Interviewer: The target is a BrnT family toxin from Archaea, possibly one domain of it: MVNWNNLDLEFDKHAFKHGIKDYEIEQIFKGKIYKRKIYFNKELRYQVIGEVFGKLMMVIAVPLGNDRLNVFSARMAPEYKEIYDNKAK

The starting minibinder is: MNFKNLSEEEFIAEFQKFSDANLVALLMRVSDAYARGELGPNGKKAEKAIREVFVARFPWAFEPEGRARLEALAKEGEASEGEASAILQ

Folding the sequences together gives this model.
């Protein structure tokens, strides 16, 4: 169980390959987000859709326990606008 | 100032003394080091501290055009390689 109001993020170095900075990813989590559980090879991951710079972003993260997430992907994701507008809190 | 073995709170206090331009220049250096996997234990404390100071000082950083304004401000900043190296370890 993740306390989304008190997260501690760390970053896989591949998270930065699309040019989104660590402090920008941190800010995404502080705003309104849509989040859901996804599973890849039976491993739990979180897909997070949020905003920074007025642009929509998708972040993929792995829970590490103790309200810690390892972010391994972050990119612009305009394709998720409808889901974000309807479901983000 | 000796930036080795500072607590996160001590880093915050020291970074409050940085000019806007020097703070942003250091932030970008810290962020680049993180992206390259070159941030040591001291650097991880510094990263948390500089991010807190940065968010409070530049609320506009996450608006449209925020990244471009930060990049322009950082070009006016100076950080010695020795000082930055000590912080990042």
């Amino acid at each position: 169980m993740v306390n989304w109001n008190n997260l501690d993020l760390e970053f896989d170095k591949h998270a930065f390959k699309h040019g989104i900075k660590d402090y920008e990813i941190e800010q995404i989590f502080k705003g309104k987000i849509y989040k859901r559980k996804i599973y890849f090879n039976k491993e739990l991951r979180y897909q997070v859709i949020g905003e920074v710079f007025g642009k929509l972003m998708m972040v993929i993260a792995v829970p590490l326990g103790n309200d810690r997430l390892n972010v391994f992907s972050a990119r612009m994701a305009p394709e998720y606008k409808e889901i974000y507008d309807n479901k983000a809190k | 100032m000796n930036f080795k073995n500072l607590s996160e709170e001590e880093f915050i206090a020291e970074f409050q003394k940085f000019s806007d331009a020097n703070l942003v220049a250091l932030l970008m250096r810290v962020s680049d080091a993180y992206a390259r996997g070159e941030l040591g234990p001291n650097g991880k404390k510094a990263e948390k501290a500089i991010r807190e100071v940065f968010v409070a000082r530049f609320p506009w950083a996450f608006e449209p055009e925020g990244r471009a304004r930060l990049e322009a401000l950082a070009k006016e900043g100076e950080a010695s390689e020795g000082e930055a190296s000590a912080i990042l370890q």

Designer: All structures and outcomes here are computed predictions, and none comes from an assay.

Interviewer: What does Arg67Gln do in the binder's fourth helix?

Designer: It is predicted to be harmful. Arg67 forms a salt bridge with the target's Glu24, hydrogen-bonds to the backbone of Gly19 and rests on Phe53. With glutamine, the binder has no reliable placement, perhaps because this spot favors a positive charge. The starting sequence remains the working design.

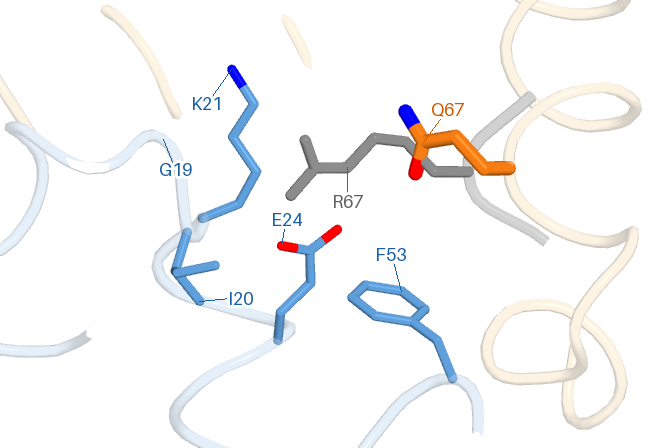
Arg67Gln overlaid on the earlier pose, with the old side chain gray, the new one orange, and target residues including Gly19, Glu24 and Phe53 blue. In every panel, a dashed line is a polar contact in that particular model; some don't hold up in repeat predictions, and the text doesn't count them.

Interviewer: And Met28Glu, in the second helix?

Designer: This mutation is predicted to be helpful. Methionine only grazes the target's Tyr23, whereas glutamate lies against it, hydrogen-bonds to it and pairs with Lys21. A carboxylate seems well suited to these polar neighbors. Meanwhile, the binder's Lys44 replaces Lys48 as partner to the target's Asp8. Glu28 joins the working design.

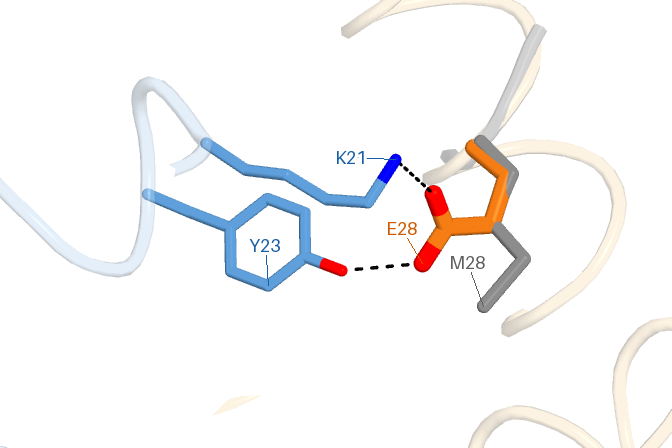
Met28Glu beside the target's Lys21 and Tyr23.

Interviewer: What about Glu28Ile + Glu63Tyr + Arg67Gln?

Designer: The combination is predicted to be severely damaging, leaving no dependable pose. It removes the side chains that pair with the target's Lys21 and Glu24, while loop residue Glu63 only brushes Phe53 to begin with. Gln67 is unfavorable alone, but the blame here cannot be apportioned. We keep the working design.

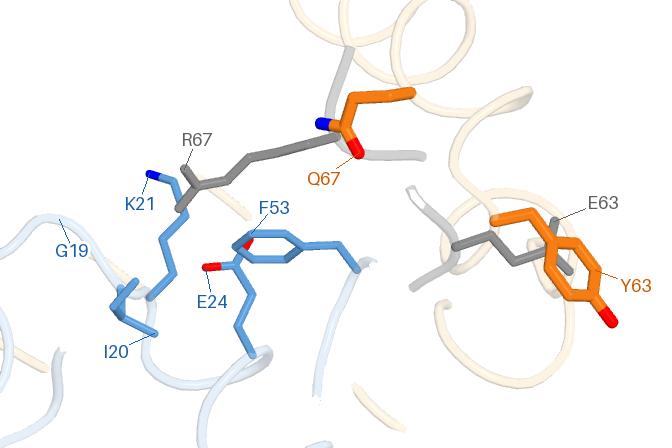
Arg67Gln and Glu63Tyr overlaid on the earlier pose, near the target's Gly19, Glu24 and Phe53.

Interviewer: How does Phe54Met + Phe62Val + Glu63Arg fare?

Designer: It is predicted to be tolerated, with about the same standing but a different pose. Position 54, in the third helix, moves from the target's Tyr23 to Phe53. In the loop, Phe62 touches Tyr23, Glu24, Gln27 and Val52 and makes a backbone hydrogen bond with Phe53; the smaller valine meets only Gln27 and Phe53. Arg63 skims Gln27. The variant is not adopted.

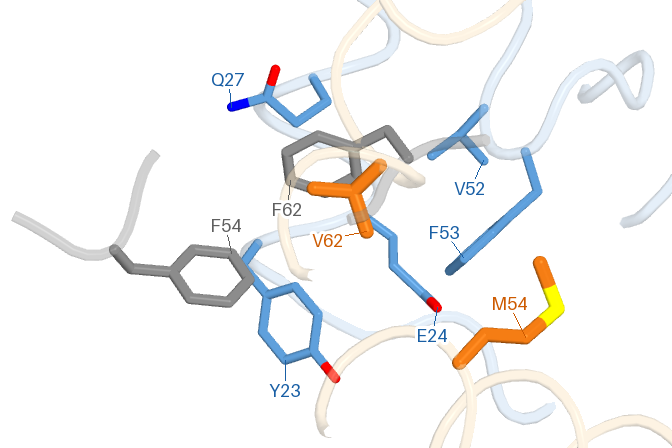
Phe62Val and Phe54Met with the target's Tyr23, Glu24, Gln27, Val52 and Phe53.

Interviewer: What happens with Arg51Pro, in the third helix?

Designer: Proline is predicted to be very harmful, and the complex becomes uncertain. Arg51 lies along the target's Tyr23 and forms a salt bridge with Glu26. Proline offers neither reach nor charge, and probably disrupts the helix too. Arginine stays.

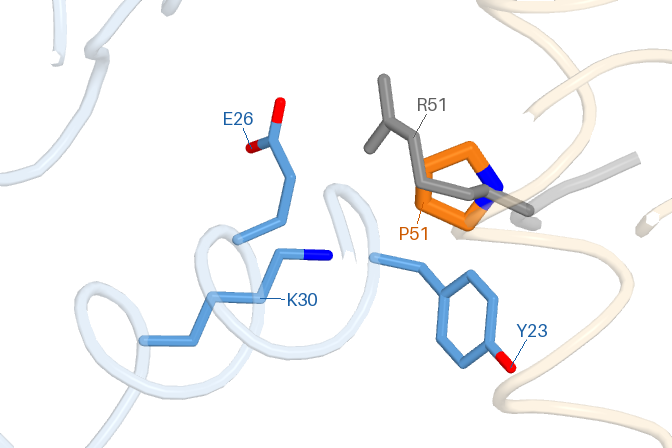
Arg51Pro overlaid on the earlier pose, by the target's Tyr23, Glu26 and Lys30.

Interviewer: And Ser31Glu + Tyr34Phe + Ala35Leu, along the second helix?

Designer: Together they are predicted to be highly damaging, with no trustworthy pose. Ser31 hydrogen-bonds to the target's Asp22, Tyr34 sits against Phe11 and Asp22, and Ala35 meets Phe16. Glutamate could repel Asp22 and leucine could crowd Phe16, though neither is examined alone. None is kept.

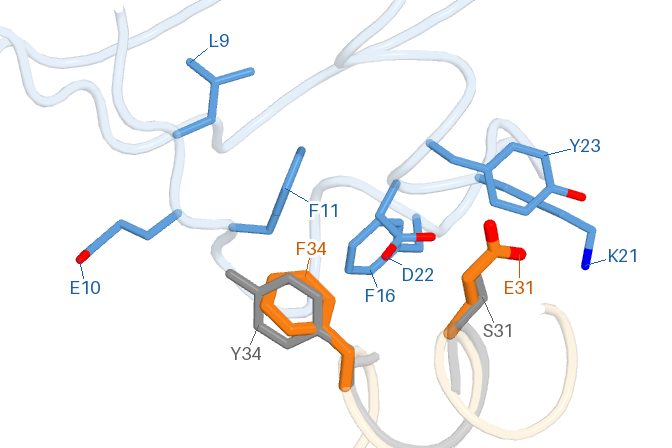
Tyr34Phe and Ser31Glu overlaid on the earlier pose, near the target's Phe11, Phe16, Asp22 and Tyr23.

Interviewer: What does Pro64Gly do in the loop?

Designer: It is predicted to be strongly harmful. Pro64 rests against the target's Phe53, and with glycine the binder finds no convincing position. Losing the ring removes a nonpolar surface and may loosen the loop that carries Phe62. The working design retains proline.

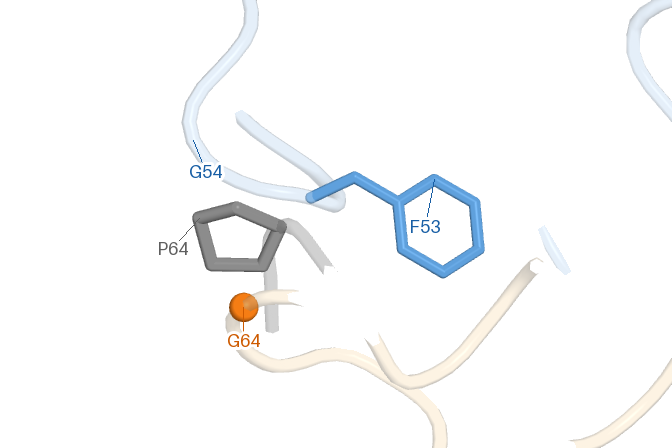
Pro64Gly next to the target's Phe53 and Gly54.

Interviewer: How about Ala35Gly?

Designer: That is predicted to be damaging. Alanine's methyl group fits against the target's Phe16, while glycine makes only glancing contact with Phe16 and Lys13. The lost packing and glycine's poor helix propensity are plausible causes. Alanine stays.

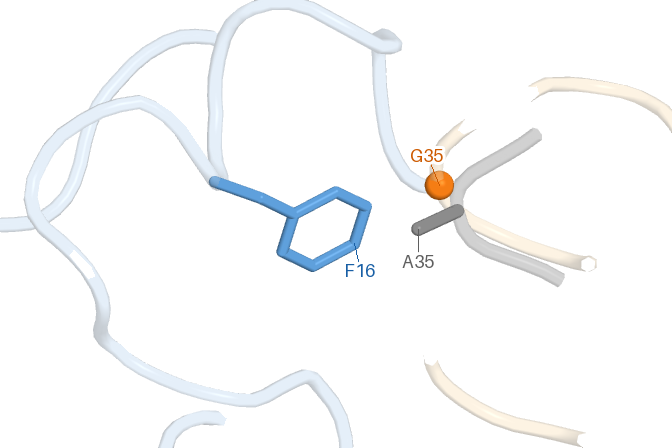
Ala35Gly facing the target's Phe16.

Interviewer: And Glu47Gln, in the third helix?

Designer: The mutation is predicted to be highly advantageous. Glu47 holds a negative charge close to the target's Asp22 and Glu26. Glutamine, similar in size but neutral, hydrogen-bonds to Asp22 instead, so repulsion apparently gives way to attraction. The binder's Arg51 also gains a salt bridge with Asp22, though it leaves Tyr23, and Lys44 loses its pairing with Asp8. This becomes the working design.

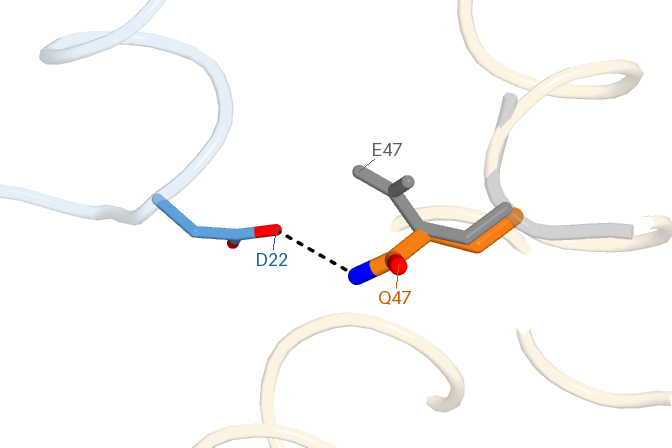
Glu47Gln beside the target's Asp22.

Interviewer: What comes of Ser31Gln + Arg51Lys + Phe62Leu?

Designer: This variant is predicted to be very damaging and lacks a credible pose. It alters serine's hydrogen bond to the target's Asp22, arginine's bridges to Asp22 and Glu26, and phenylalanine's broad contact from Tyr23 to Val52. Lysine preserves the charge but may not span both acids. With no mutation isolated, that remains a guess, and the working design stands.

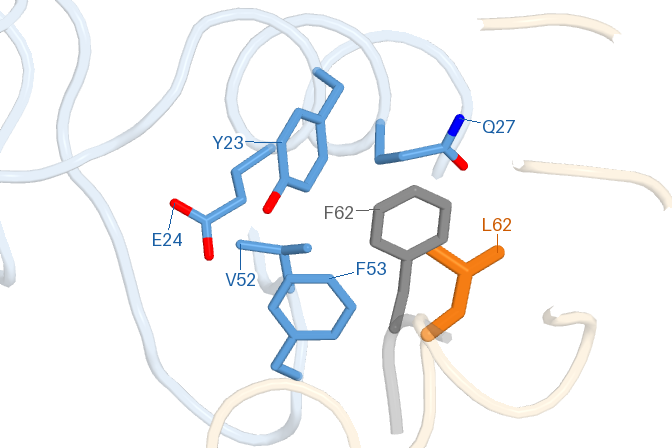
Phe62Leu among the target's Tyr23, Glu24, Gln27, Val52 and Phe53.

Interviewer: What about Val55Phe, in the third helix?

Designer: Here it is predicted to be harmful. Valine has no consistent contact with the target. Phenylalanine reaches its Lys30, and the binder's Phe62 gains packing against Phe53. These added contacts do not explain the decline. The variant is set aside.

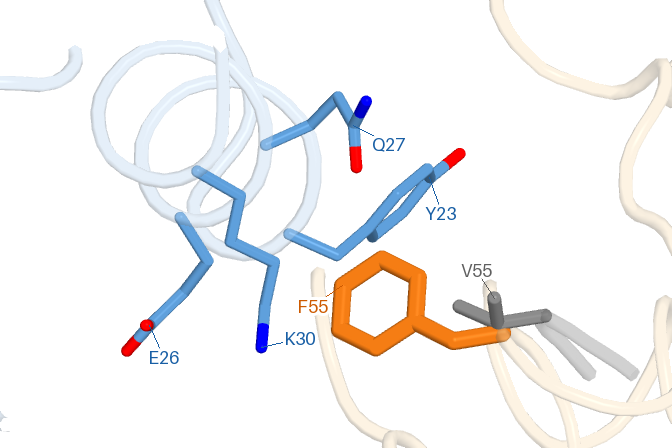
Val55Phe with the target's Tyr23, Glu26, Gln27 and Lys30.

Interviewer: And Asp32Glu + Tyr34Leu + Glu63Ser?

Designer: The set is predicted to be harmless, with no real gain. Leu34 gives up tyrosine's hydrogen bond to the backbone of the target's Phe11 but still nestles against Phe11, Phe16 and Asp22, suggesting that packing is what matters there. Position 32 loses a faint touch on Lys21, and position 63 still grazes Phe53. The binder's Lys44 regains Asp8, while Arg51 loses its bridge to Asp22. Nothing is carried forward.

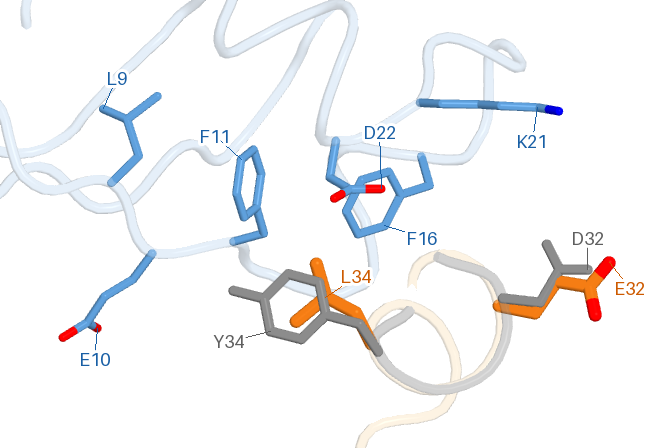
Tyr34Leu and Asp32Glu near the target's Phe11, Phe16, Lys21 and Asp22.

Interviewer: How does Leu27Lys + Glu28Tyr + Glu63Ile turn out?

Designer: It is predicted to be severely harmful, and the binder's placement becomes unclear. Leu27 and Glu28 both lean on the target's Tyr23, while Glu63 is peripheral. Charging a nonpolar contact and removing the salt bridge to Lys21 could each contribute. The working design is unchanged.

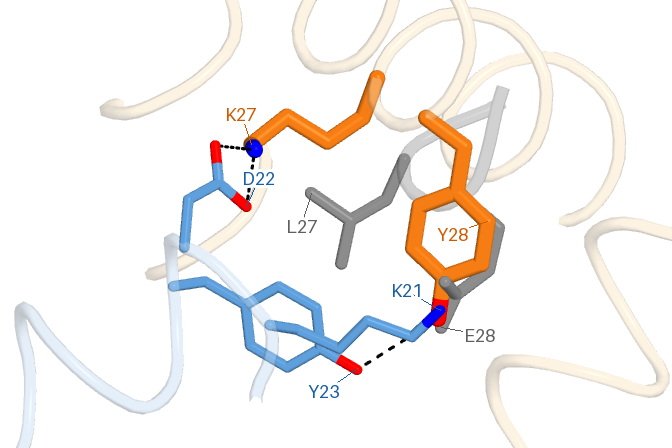
Glu28Tyr and Leu27Lys by the target's Lys21, Asp22 and Tyr23.

Interviewer: And Leu27Phe on its own?

Designer: Phenylalanine is predicted to be very damaging. Like leucine, it contacts the target's Tyr23, but other binder residues lose packing: Glu28 against Lys21, Phe54 against Tyr23 and Phe62 against Glu24. The larger ring may push its neighbors out of place. Leucine stays.

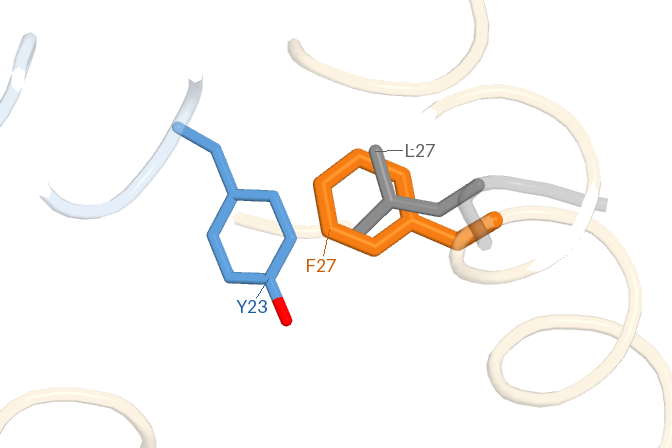
Leu27Phe against the target's Tyr23.

Interviewer: What does Ala35Glu + Phe62Asn + Pro64Lys do?

Designer: The trio is predicted to be harmful. Glu35 keeps the contact with the target's Phe16 and pairs with Lys21, but the binder's Glu28 loses that pairing and its packing on Tyr23. Asn62 makes backbone hydrogen bonds with Phe53 and Gly54, yet retains only Gln27 of phenylalanine's packing partners. Lys64 hardly reaches Phe53. Arg51 gains contacts with Leu9, Phe11 and Asp22, but the gains seem not to offset the losses. We keep the working design.

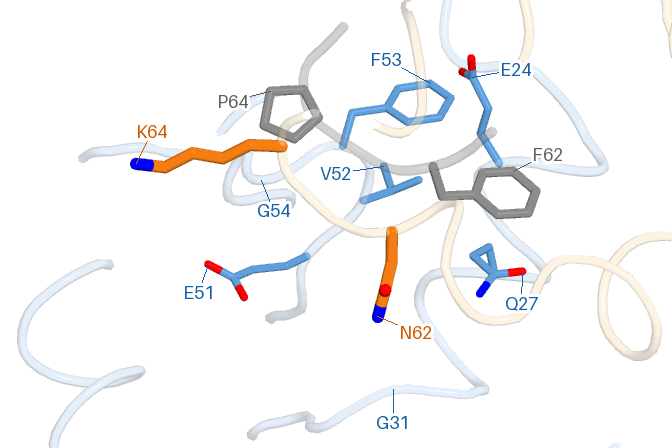
Phe62Asn and Pro64Lys near the target's Glu24, Gln27, Val52, Phe53 and Gly54.

Interviewer: And Tyr34Leu + Val55Phe + Arg67Lys?

Designer: This combination is predicted to be advantageous and becomes the working design. Leu34 again keeps tyrosine's packing without its hydrogen bond. Phe55 now spreads across the target's Tyr23, Glu26, Gln27 and Lys30, where valine has no lasting contact. Lys67 keeps the charge and the contact with Phe53 but drops the bonds to Gly19 and Glu24, so those appear dispensable here.

Elsewhere, the binder's Lys44 pairs with Glu10, Gln47 meets Phe11 and Lys48 meets Asp8, while Arg51's bridge to Asp22 and Phe62's backbone hydrogen bond disappear. Since Phe55 is unfavorable alone and Leu34 belongs to an earlier neutral set, no single mutation earns the credit.

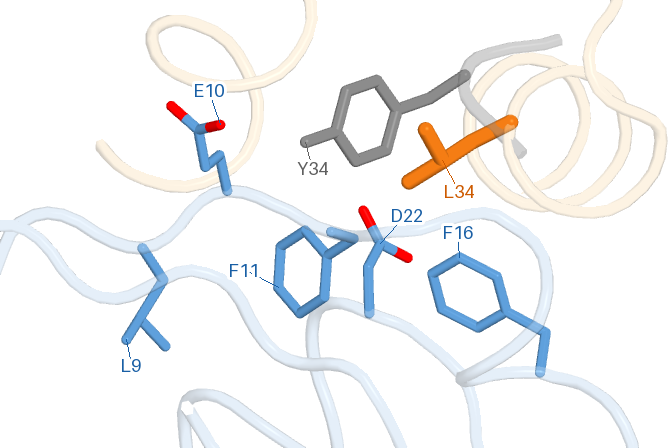
Tyr34Leu with the target's Leu9, Glu10, Phe11, Phe16 and Asp22.

Interviewer: Where does that leave the design?

Designer: The best overall carries Met28Glu + Tyr34Leu + Glu47Gln + Val55Phe + Arg67Lys. It is predicted to be far better than the start, with a confidently modelled interface: MNFKNLSEEEFIAEFQKFSDANLVALLERVSDALARGELGPNGKKAQKAIREVFFARFPWAFEPEGKARLEALAKEGEASEGEASAILQ

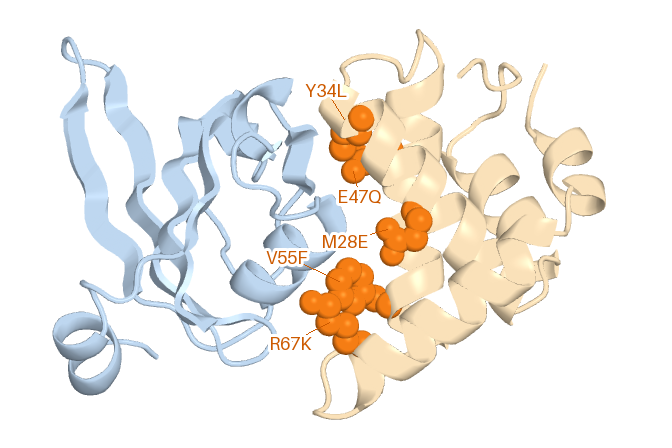
The final complex, with the target pale blue, the binder pale orange and the side chains that differ from the start as orange spheres.

Interviewer: What does this target want from a binder?

Designer: The predictions favor well-fitted packing around the target's Tyr23, supplied by the binder's Leu27, Phe54, Phe55 and Phe62, although Phe55 is favored only alongside other changes. The target's Phe11 and Phe16 suit leucine or tyrosine at binder position 34, and Phe16 suits alanine at 35. In the binder's loop, proline is preferred at 64, followed by a long, positive side chain at 67 beside the target's Phe53.

They also favor matching the charges. Glutamate at 28 serves the target's Lys21 and Tyr23, neutral hydrogen-bonding side chains at 31 and 47 serve Asp22, and arginine at 51 serves Glu26. Lysines at 44 and 48 face Glu10 and Asp8.

The things to avoid are negative charge beside the target's Asp22 and Glu26 and, in the binder, a bulky ring at 27, proline at 51, glycine at 35 or 64, and glutamine at 67.